# Reading an antibody interface with a bacterial Hpt domain-containing protein

The target was a bacterial Hpt domain-containing protein: MSENDFDVVLEELTDRAVGKLLKADTYDASAFDALEDHIWKKAEGLQSETAISKQLLLAIRSATGAIRSRAEYLPAVRQQLHRANDFDVLLDRLIAGERRADRTPGIPRII

The starting antibody Fv, with each chain numbered sequentially, was: VH: QVQLQESGPGLVKPSETLSLTCTVSGFSISKQDFHWVRQAPGKGLEWLGVILSDGVTKYNTPFTSRLTISVDTSKNQFSLKLSSVTAADTAVYYCARELFLSGLHWGQGTLVTVSS VL: EIVLTQSPDFQSVTPKEKVTITCRASQSVSIYLHWYQQKPDQSPKLLIKHASELQSGIPSRFSGSGSGTDFTLTINSLEAEDAATYYCQQQFDLYLTFGQGTKLEIK

Predicted structure:
Amino acid sequence: MSENDFDVVLEELTDRAVGKLLKADTYDASAFDALEDHIWKKAEGLQSETAISKQLLLAIRSATGAIRSRAEYLPAVRQQLHRANDFDVLLDRLIAGERRADRTPGIPRII
Amino acid sequence: QVQLQESGPGLVKPSETLSLTCTVSGFSISKQDFHWVRQAPGKGLEWLGVILSDGVTKYNTPFTSRLTISVDTSKNQFSLKLSSVTAADTAVYYCARELFLSGLHWGQGTLVTVSS
Amino acid sequence: EIVLTQSPDFQSVTPKEKVTITCRASQSVSIYLHWYQQKPDQSPKLLIKHASELQSGIPSRFSGSGSGTDFTLTINSLEAEDAATYYCQQQFDLYLTFGQGTKLEIK
């Protein structure tokens, strides 16, 4: 299957992390970790692709938006603002065609 | 085809507990979020609450003391209990499913009348 | 609680006319606004999600636009079957809320 096909696992992981934060004001750290890990696994298959699905883009942007919006009035979420930065950086690196390990000097980036 | 079917008594006496079940077919309820919404005759839509795929619940503020939403994964069902009902609780009750940003997909609805 | 205010509450419209229904949120809901159509004695039906994403099986005469606080549902060239009540709904806040509804009649 292409990494740009509809990803049911991504939808479920996004709901468990971002959806729970939006619907229940609850930051579930392991759910956000699982979401990030899944997106990085998809990055391995996206290096040779010229497209990123709207589903994947929405998952990343909703994560940053939800964390920042709830941080305005939830102290527990405010302590997690660095995770919004993590998802911002993740998006930039996906756009650049990077894999998780590619931030190390000397590792080639295949485009 | 995913279907949501509400069931339960159509008539409930004041002060008693309204109890409804939503039966889900076509997919596992552990993979979706489920909502209850009601509509009094001739009125608008009122969100009651949600149960998330991992069992976390959230209720609309007016109902926090009276409402319980629960799930039975073995029967692929979720339920609503609303205690201490009055005539103001007369409404069509809808169950609905949703998964992250998909919008609500509604069942058929069931009329519950609260009357002596 | 985010309040959604629709305008108009009621409109009688001639077939083939363009209809515009607005939904104003009391605070930003980003793009997390959905539109539903409810015909008499039926359950609501999702028309548009994410402000502008038309759902499969919905005629292309329906469209949505907006973000933040101001949203519009447009019906180009109204059909008789479009007589219904239309609701906006936000999914940004913890507590889901609906607009009060806009009833369209055919005249």

All the structures and binding effects here were computed, and none was measured.

## VH CDR3 and the target's E11 to K23 stretch

When VH L99K was introduced into the starting design, predicted binding improved, and this variant became the parent, the design on which the next mutations were made. In CDR3, the leucine had rested against the target's E11 and D15, a hydrocarbon side chain beside acidic ones. Lysine stayed against D15 and formed a salt bridge with it, while VH L101 gained contact with target K23. Pairing opposite charges probably explained the gain.

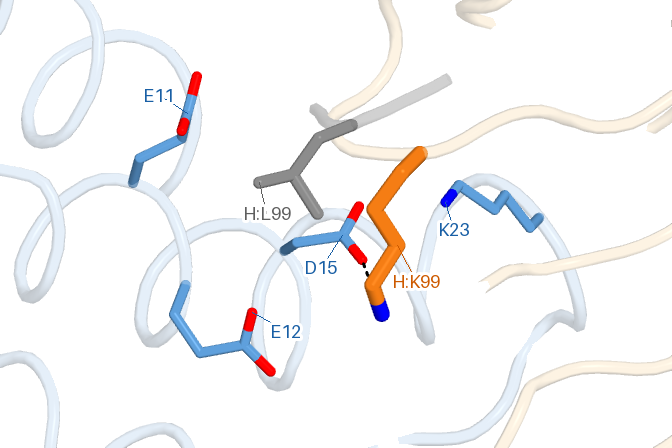
VH L99K is shown with the old side chain in gray, the new one in orange, and target E11, E12, D15 and K23 in blue. The close-ups each come from a single predicted structure, whose polar contacts are dashed; a bond that most other predictions lack is treated as absent in the text.

The binder was next changed by VH E98W, and a large predicted impairment followed. The glutamate had sat near the like charge of target D15, but it had also formed a salt bridge with target K23. With tryptophan, the complex could not be modelled reliably. Losing that bridge and having to house a bulky ring may have outweighed any relief from repulsion.

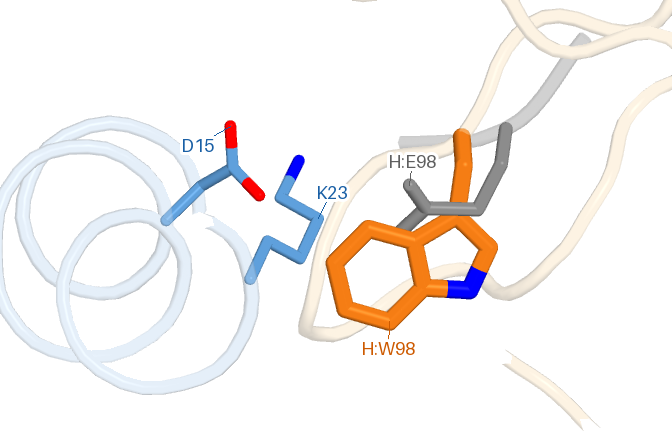
VH E98W is shown beside target D15 and K23.

Following VH F100N+L101Q, the target was predicted to be bound far worse than by the parent. VH F100 had lain against target E11, E12 and D15, with a backbone hydrogen bond to D15, and VH L101 had covered target G19, L22 and K23. The variant had no dependable binding geometry. Polar amides were probably poor substitutes for those hydrophobic surfaces, although the cost could not be divided between the mutations.

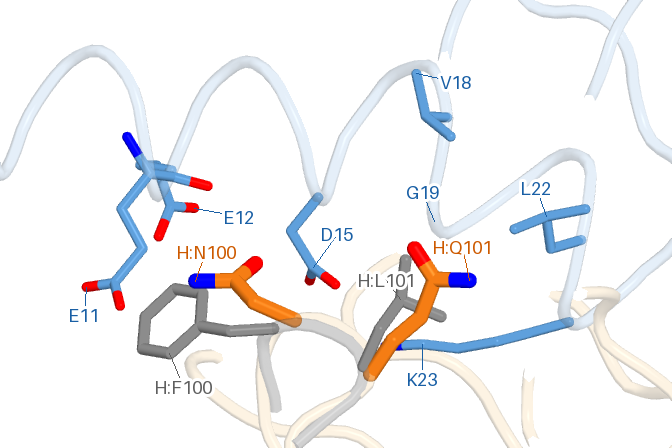
VH F100N+L101Q is laid onto the parent's pose, with target E11, E12, D15, V18, G19, L22 and K23.

## The VL loops and the target's L58 to R70 stretch

When VL Y32L+F92Y was introduced into the parent, modelled binding weakened. In CDR1, VL Y32 had touched target S62 and hydrogen-bonded to it, whereas leucine, which has no hydroxyl, only grazed target L22. In CDR3, VL Y92 kept the phenylalanine's contact with target S69 and its backbone hydrogen bond to R70, lost the contact with L22, and added a hydrogen bond to the backbone of G65. Across the interface, VH K99 and F100 lost their bonds to target D15. Either mutation could have been responsible.

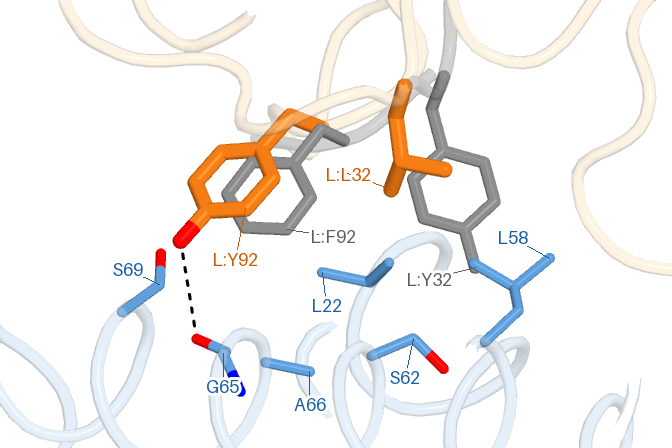
VL Y32L+F92Y is shown with target L22, L58, S62, G65, A66 and S69.

The parent was then changed by VL I31W+Q91I, and the computed result was a severe loss of binding. Tryptophan in CDR1 kept the isoleucine's contact with target L58 and also reached R61. In CDR3, VL I91 settled against target K23, which glutamine had only brushed. These local contacts did not explain the loss. A possible cause lay farther off, where VH K99 lost its salt bridge to target D15.

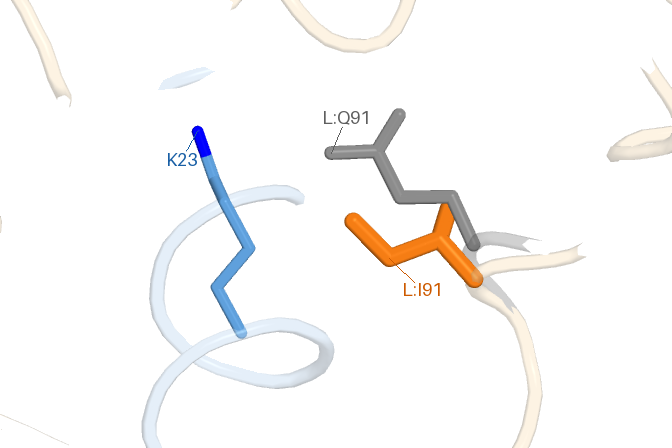
VL Q91I is shown beside target K23.

## VH positions 100 and 101 and the surrounding rim

Following VH F100Y, the target was expected to be bound better, and this variant became the new parent. Tyrosine preserved the ring's contacts with target E11 and D15, along with the backbone hydrogen bond to D15, and added a hydrogen bond to E12. Its hydroxyl plausibly suited this acidic surface by offering a donor while keeping the ring. Elsewhere, VH K58 gained a hydrogen bond to the backbone of target A24.

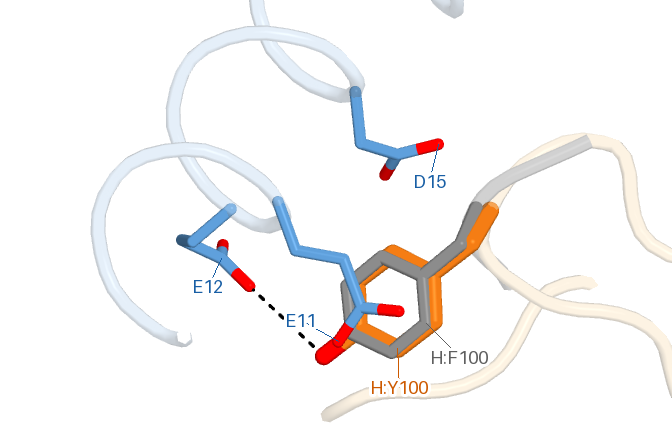
VH F100Y is shown with target E11, E12 and D15.

When VH L101K was introduced, predicted binding weakened sharply. Leucine had nestled against target G19, L22 and K23, and the lysine variant could not be placed with confidence. Lysine had helped at VH 99, where it faced an acid. Here it would presumably have brought its charge onto a largely nonpolar patch, next to a target lysine.

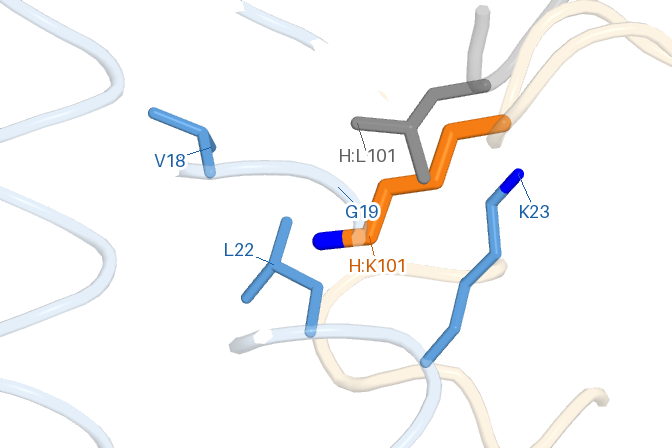
VH L101K is laid onto the parent's pose, with target V18, G19, L22 and K23.

The binder was changed by VH K58L + VL D93Y, with no net effect on computed binding, so the parent was kept. In VH CDR2, leucine gave up the lysine's hydrogen bond to target A24 and only skimmed K23. In VL CDR3, aspartate had scarcely reached target L22 and R70, and tyrosine extended equally faint contact to S69 and Y73. Both positions seemed peripheral, though opposing effects could have cancelled.

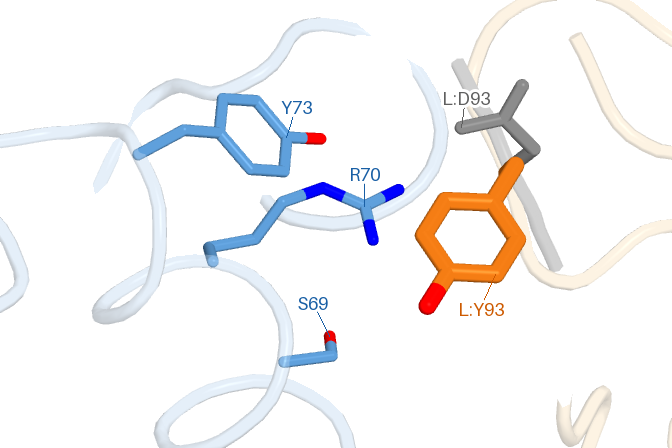
VL D93Y is shown with target S69, R70 and Y73.

Following VH L101A, modelled binding was far poorer than the parent's. No trustworthy arrangement replaced the leucine's fit against target G19, L22 and K23. Alanine brought neither charge nor polarity, which suggested that being nonpolar was not enough. The side chain probably also had to fill the space over the target's glycine.

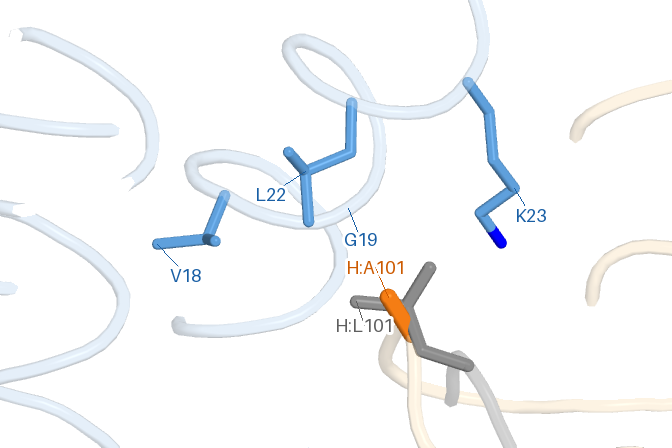
VH L101A is shown with target V18, G19, L22 and K23.

When VH Y100K was introduced into the parent, predicted binding weakened. Lysine lay along target E11, E12 and D15 and replaced the tyrosine's hydrogen bond to E12 with a salt bridge. However, the backbone hydrogen bond to D15 disappeared, as did the salt bridges from VH K99 to target D15 and from VH D54 to target K20. The new charge pair apparently did not repay those losses.

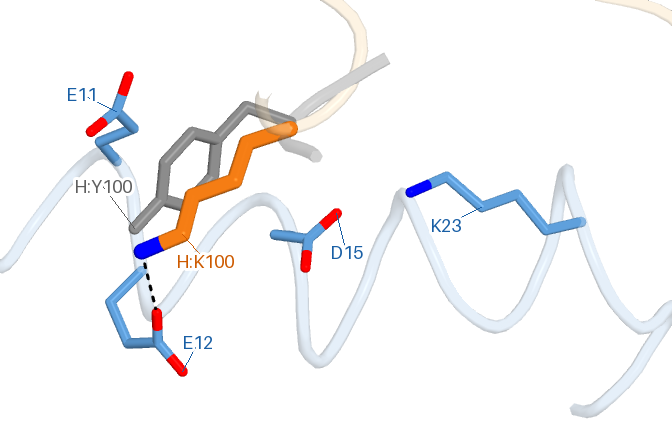
VH Y100K is shown with target E11, E12, D15 and K23.

The same position was changed by VH Y100G, and a large computed impairment followed. Where tyrosine had engaged target E11, E12 and D15, glycine barely reached D15, and VH K99 again lost its salt bridge. Removing the side chain took away contact surface and may also have loosened the loop.

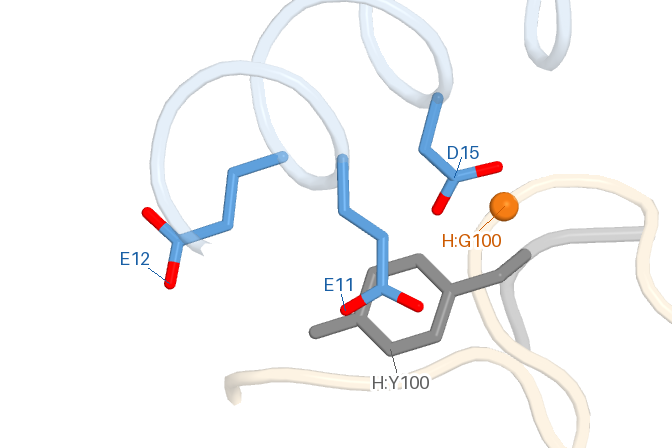
VH Y100G is shown with target E11, E12 and D15.

Following VH L101F, the target was predicted to be bound much less well than by the parent. The modelled complex was too uncertain to show what became of the leucine's contacts with target G19, L22 and K23. Phenylalanine offered ample hydrophobic surface, but as a larger, rigid ring. Together with lysine and alanine, it pointed to a site that selected for shape as well as chemistry.

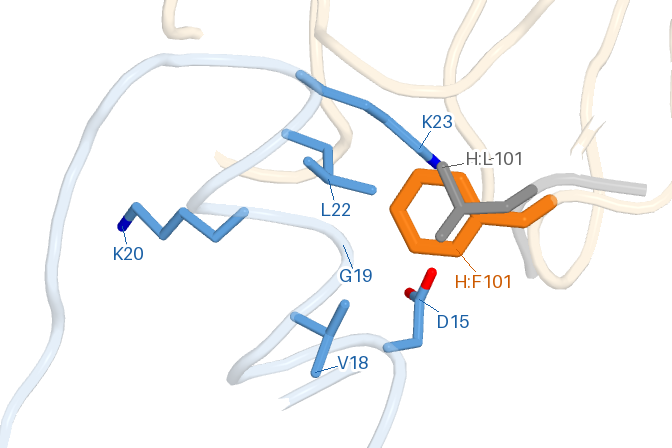
VH L101F is laid onto the parent's pose, with target D15, V18, G19, K20, L22 and K23.

## Around the target's L58, E12 and S69

When VL I31F was introduced, predicted binding improved, and the mutation was carried forward. Both side chains at this CDR1 position leaned on target L58, but now VL H50 also met L58 and VL F92 reached target G65. The aromatic ring may have covered the leucine more fully. The contacts alone did not settle the matter, since the same neighboring gains had appeared in variants that did not improve, and VH D54 lost its salt bridge to target K20.

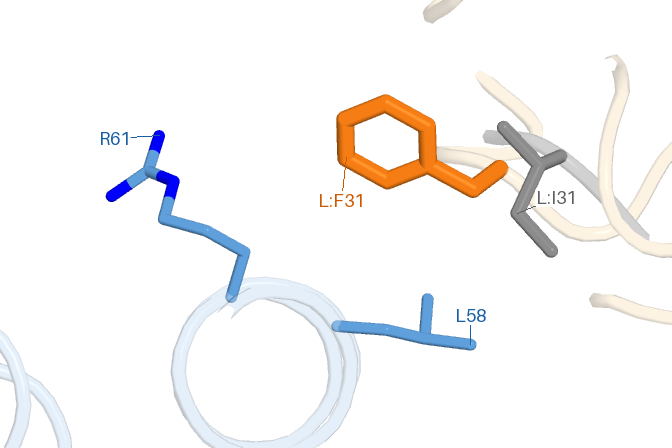
VL I31F is shown with target L58 and R61.

This new parent was changed by VH Y100K, and this time no net effect on binding was predicted, so tyrosine stayed. As before, lysine exchanged the hydrogen bond to target E12 for a salt bridge, while VH K99 lost its bridge to target D15. In this comparison the parent's tyrosine showed no backbone hydrogen bond to D15, so perhaps there was less to lose. The cost of the mutation appeared to depend on the rest of the binder.

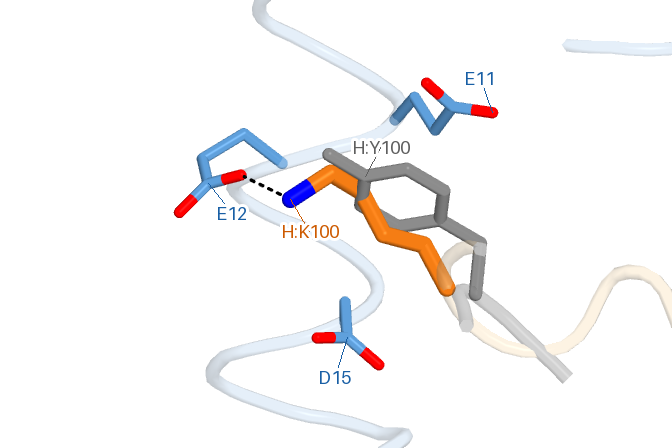
VH Y100K is shown beside target E11, E12 and D15.

Following VL F92R, computed binding fell far below the parent's. This CDR3 phenylalanine had spanned target L22, G65, A66 and S69 and made a backbone hydrogen bond to R70. Arginine kept only glancing contact with L22 and G65, and VL H50 came away from target L58. A flat ring likely suited this surface of small and nonpolar residues better than a flexible, charged chain.

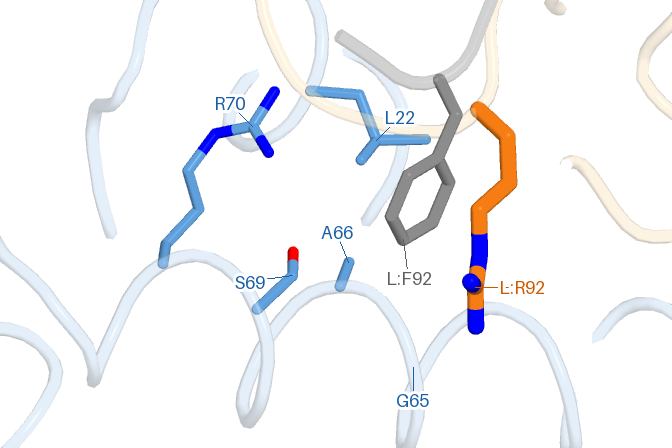
VL F92R is shown with target L22, G65, A66, S69 and R70.

## VH CDR2 and VL CDR1

When VH K58V + VL S30N was introduced into the parent, predicted binding improved, and both mutations were kept. VH K58 had rested on target A24, whereas valine only brushed K23 and A24. VL S30 had made no lasting contact, but the longer asparagine hydrogen-bonded to the backbone of target R61. The salt bridge from VH D54 to target K20 also returned. Either interaction could have helped, and neither mutation was tested alone.

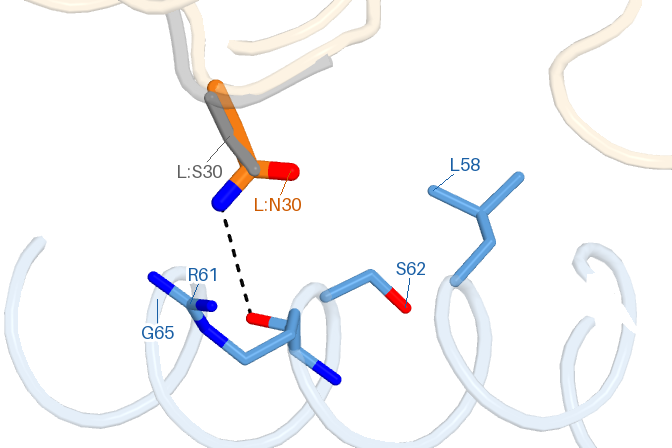
VL S30N is shown with target L58, R61, S62 and G65.

## The whole interface

The best design carried VH K58V+L99K+F100Y and VL S30N+I31F. It was predicted to bind far better than the starting design, with a confidently modelled interface.

Its sequence was: VH: QVQLQESGPGLVKPSETLSLTCTVSGFSISKQDFHWVRQAPGKGLEWLGVILSDGVTVYNTPFTSRLTISVDTSKNQFSLKLSSVTAADTAVYYCAREKYLSGLHWGQGTLVTVSS VL: EIVLTQSPDFQSVTPKEKVTITCRASQSVNFYLHWYQQKPDQSPKLLIKHASELQSGIPSRFSGSGSGTDFTLTINSLEAEDAATYYCQQQFDLYLTFGQGTKLEIK

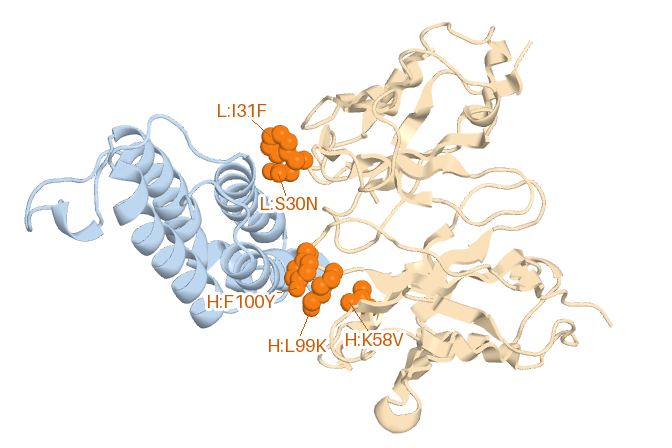
The final complex is shown with the target in pale blue, the binder in pale orange, and the side chains that differ from the start as orange spheres.

So what did this target want from a binder? Along its E11 to K23 stretch, the predictions favored a VH CDR3 matched to each patch in turn: glutamate at VH 98 for target K23, lysine at VH 99 for target D15, and tyrosine at VH 100 to lie on the acidic surface and hydrogen-bond to target E12. Lysine matched that tyrosine in only one of two parents. At VH 101 they favored leucine, seated over target V18, G19, L22 and K23, above every replacement tried. VH D33 and D54, which were never varied, added salt bridges to target K23 and K20, respectively.

On the VL side, the predictions favored phenylalanine at VL 31 against target L58, and at VL 92 between target L22 and the G65 to S69 surface. VL Y32 and N30 supplied hydrogen bonds to target S62 and R61, though both were tested only in paired mutations. The changes the predictions argued against most strongly were tryptophan at VH 98, glycine at VH 100, a charged, tiny or aromatic side chain at VH 101, and arginine at VL 92, along with the pairs VH F100N+L101Q and VL I31W+Q91I.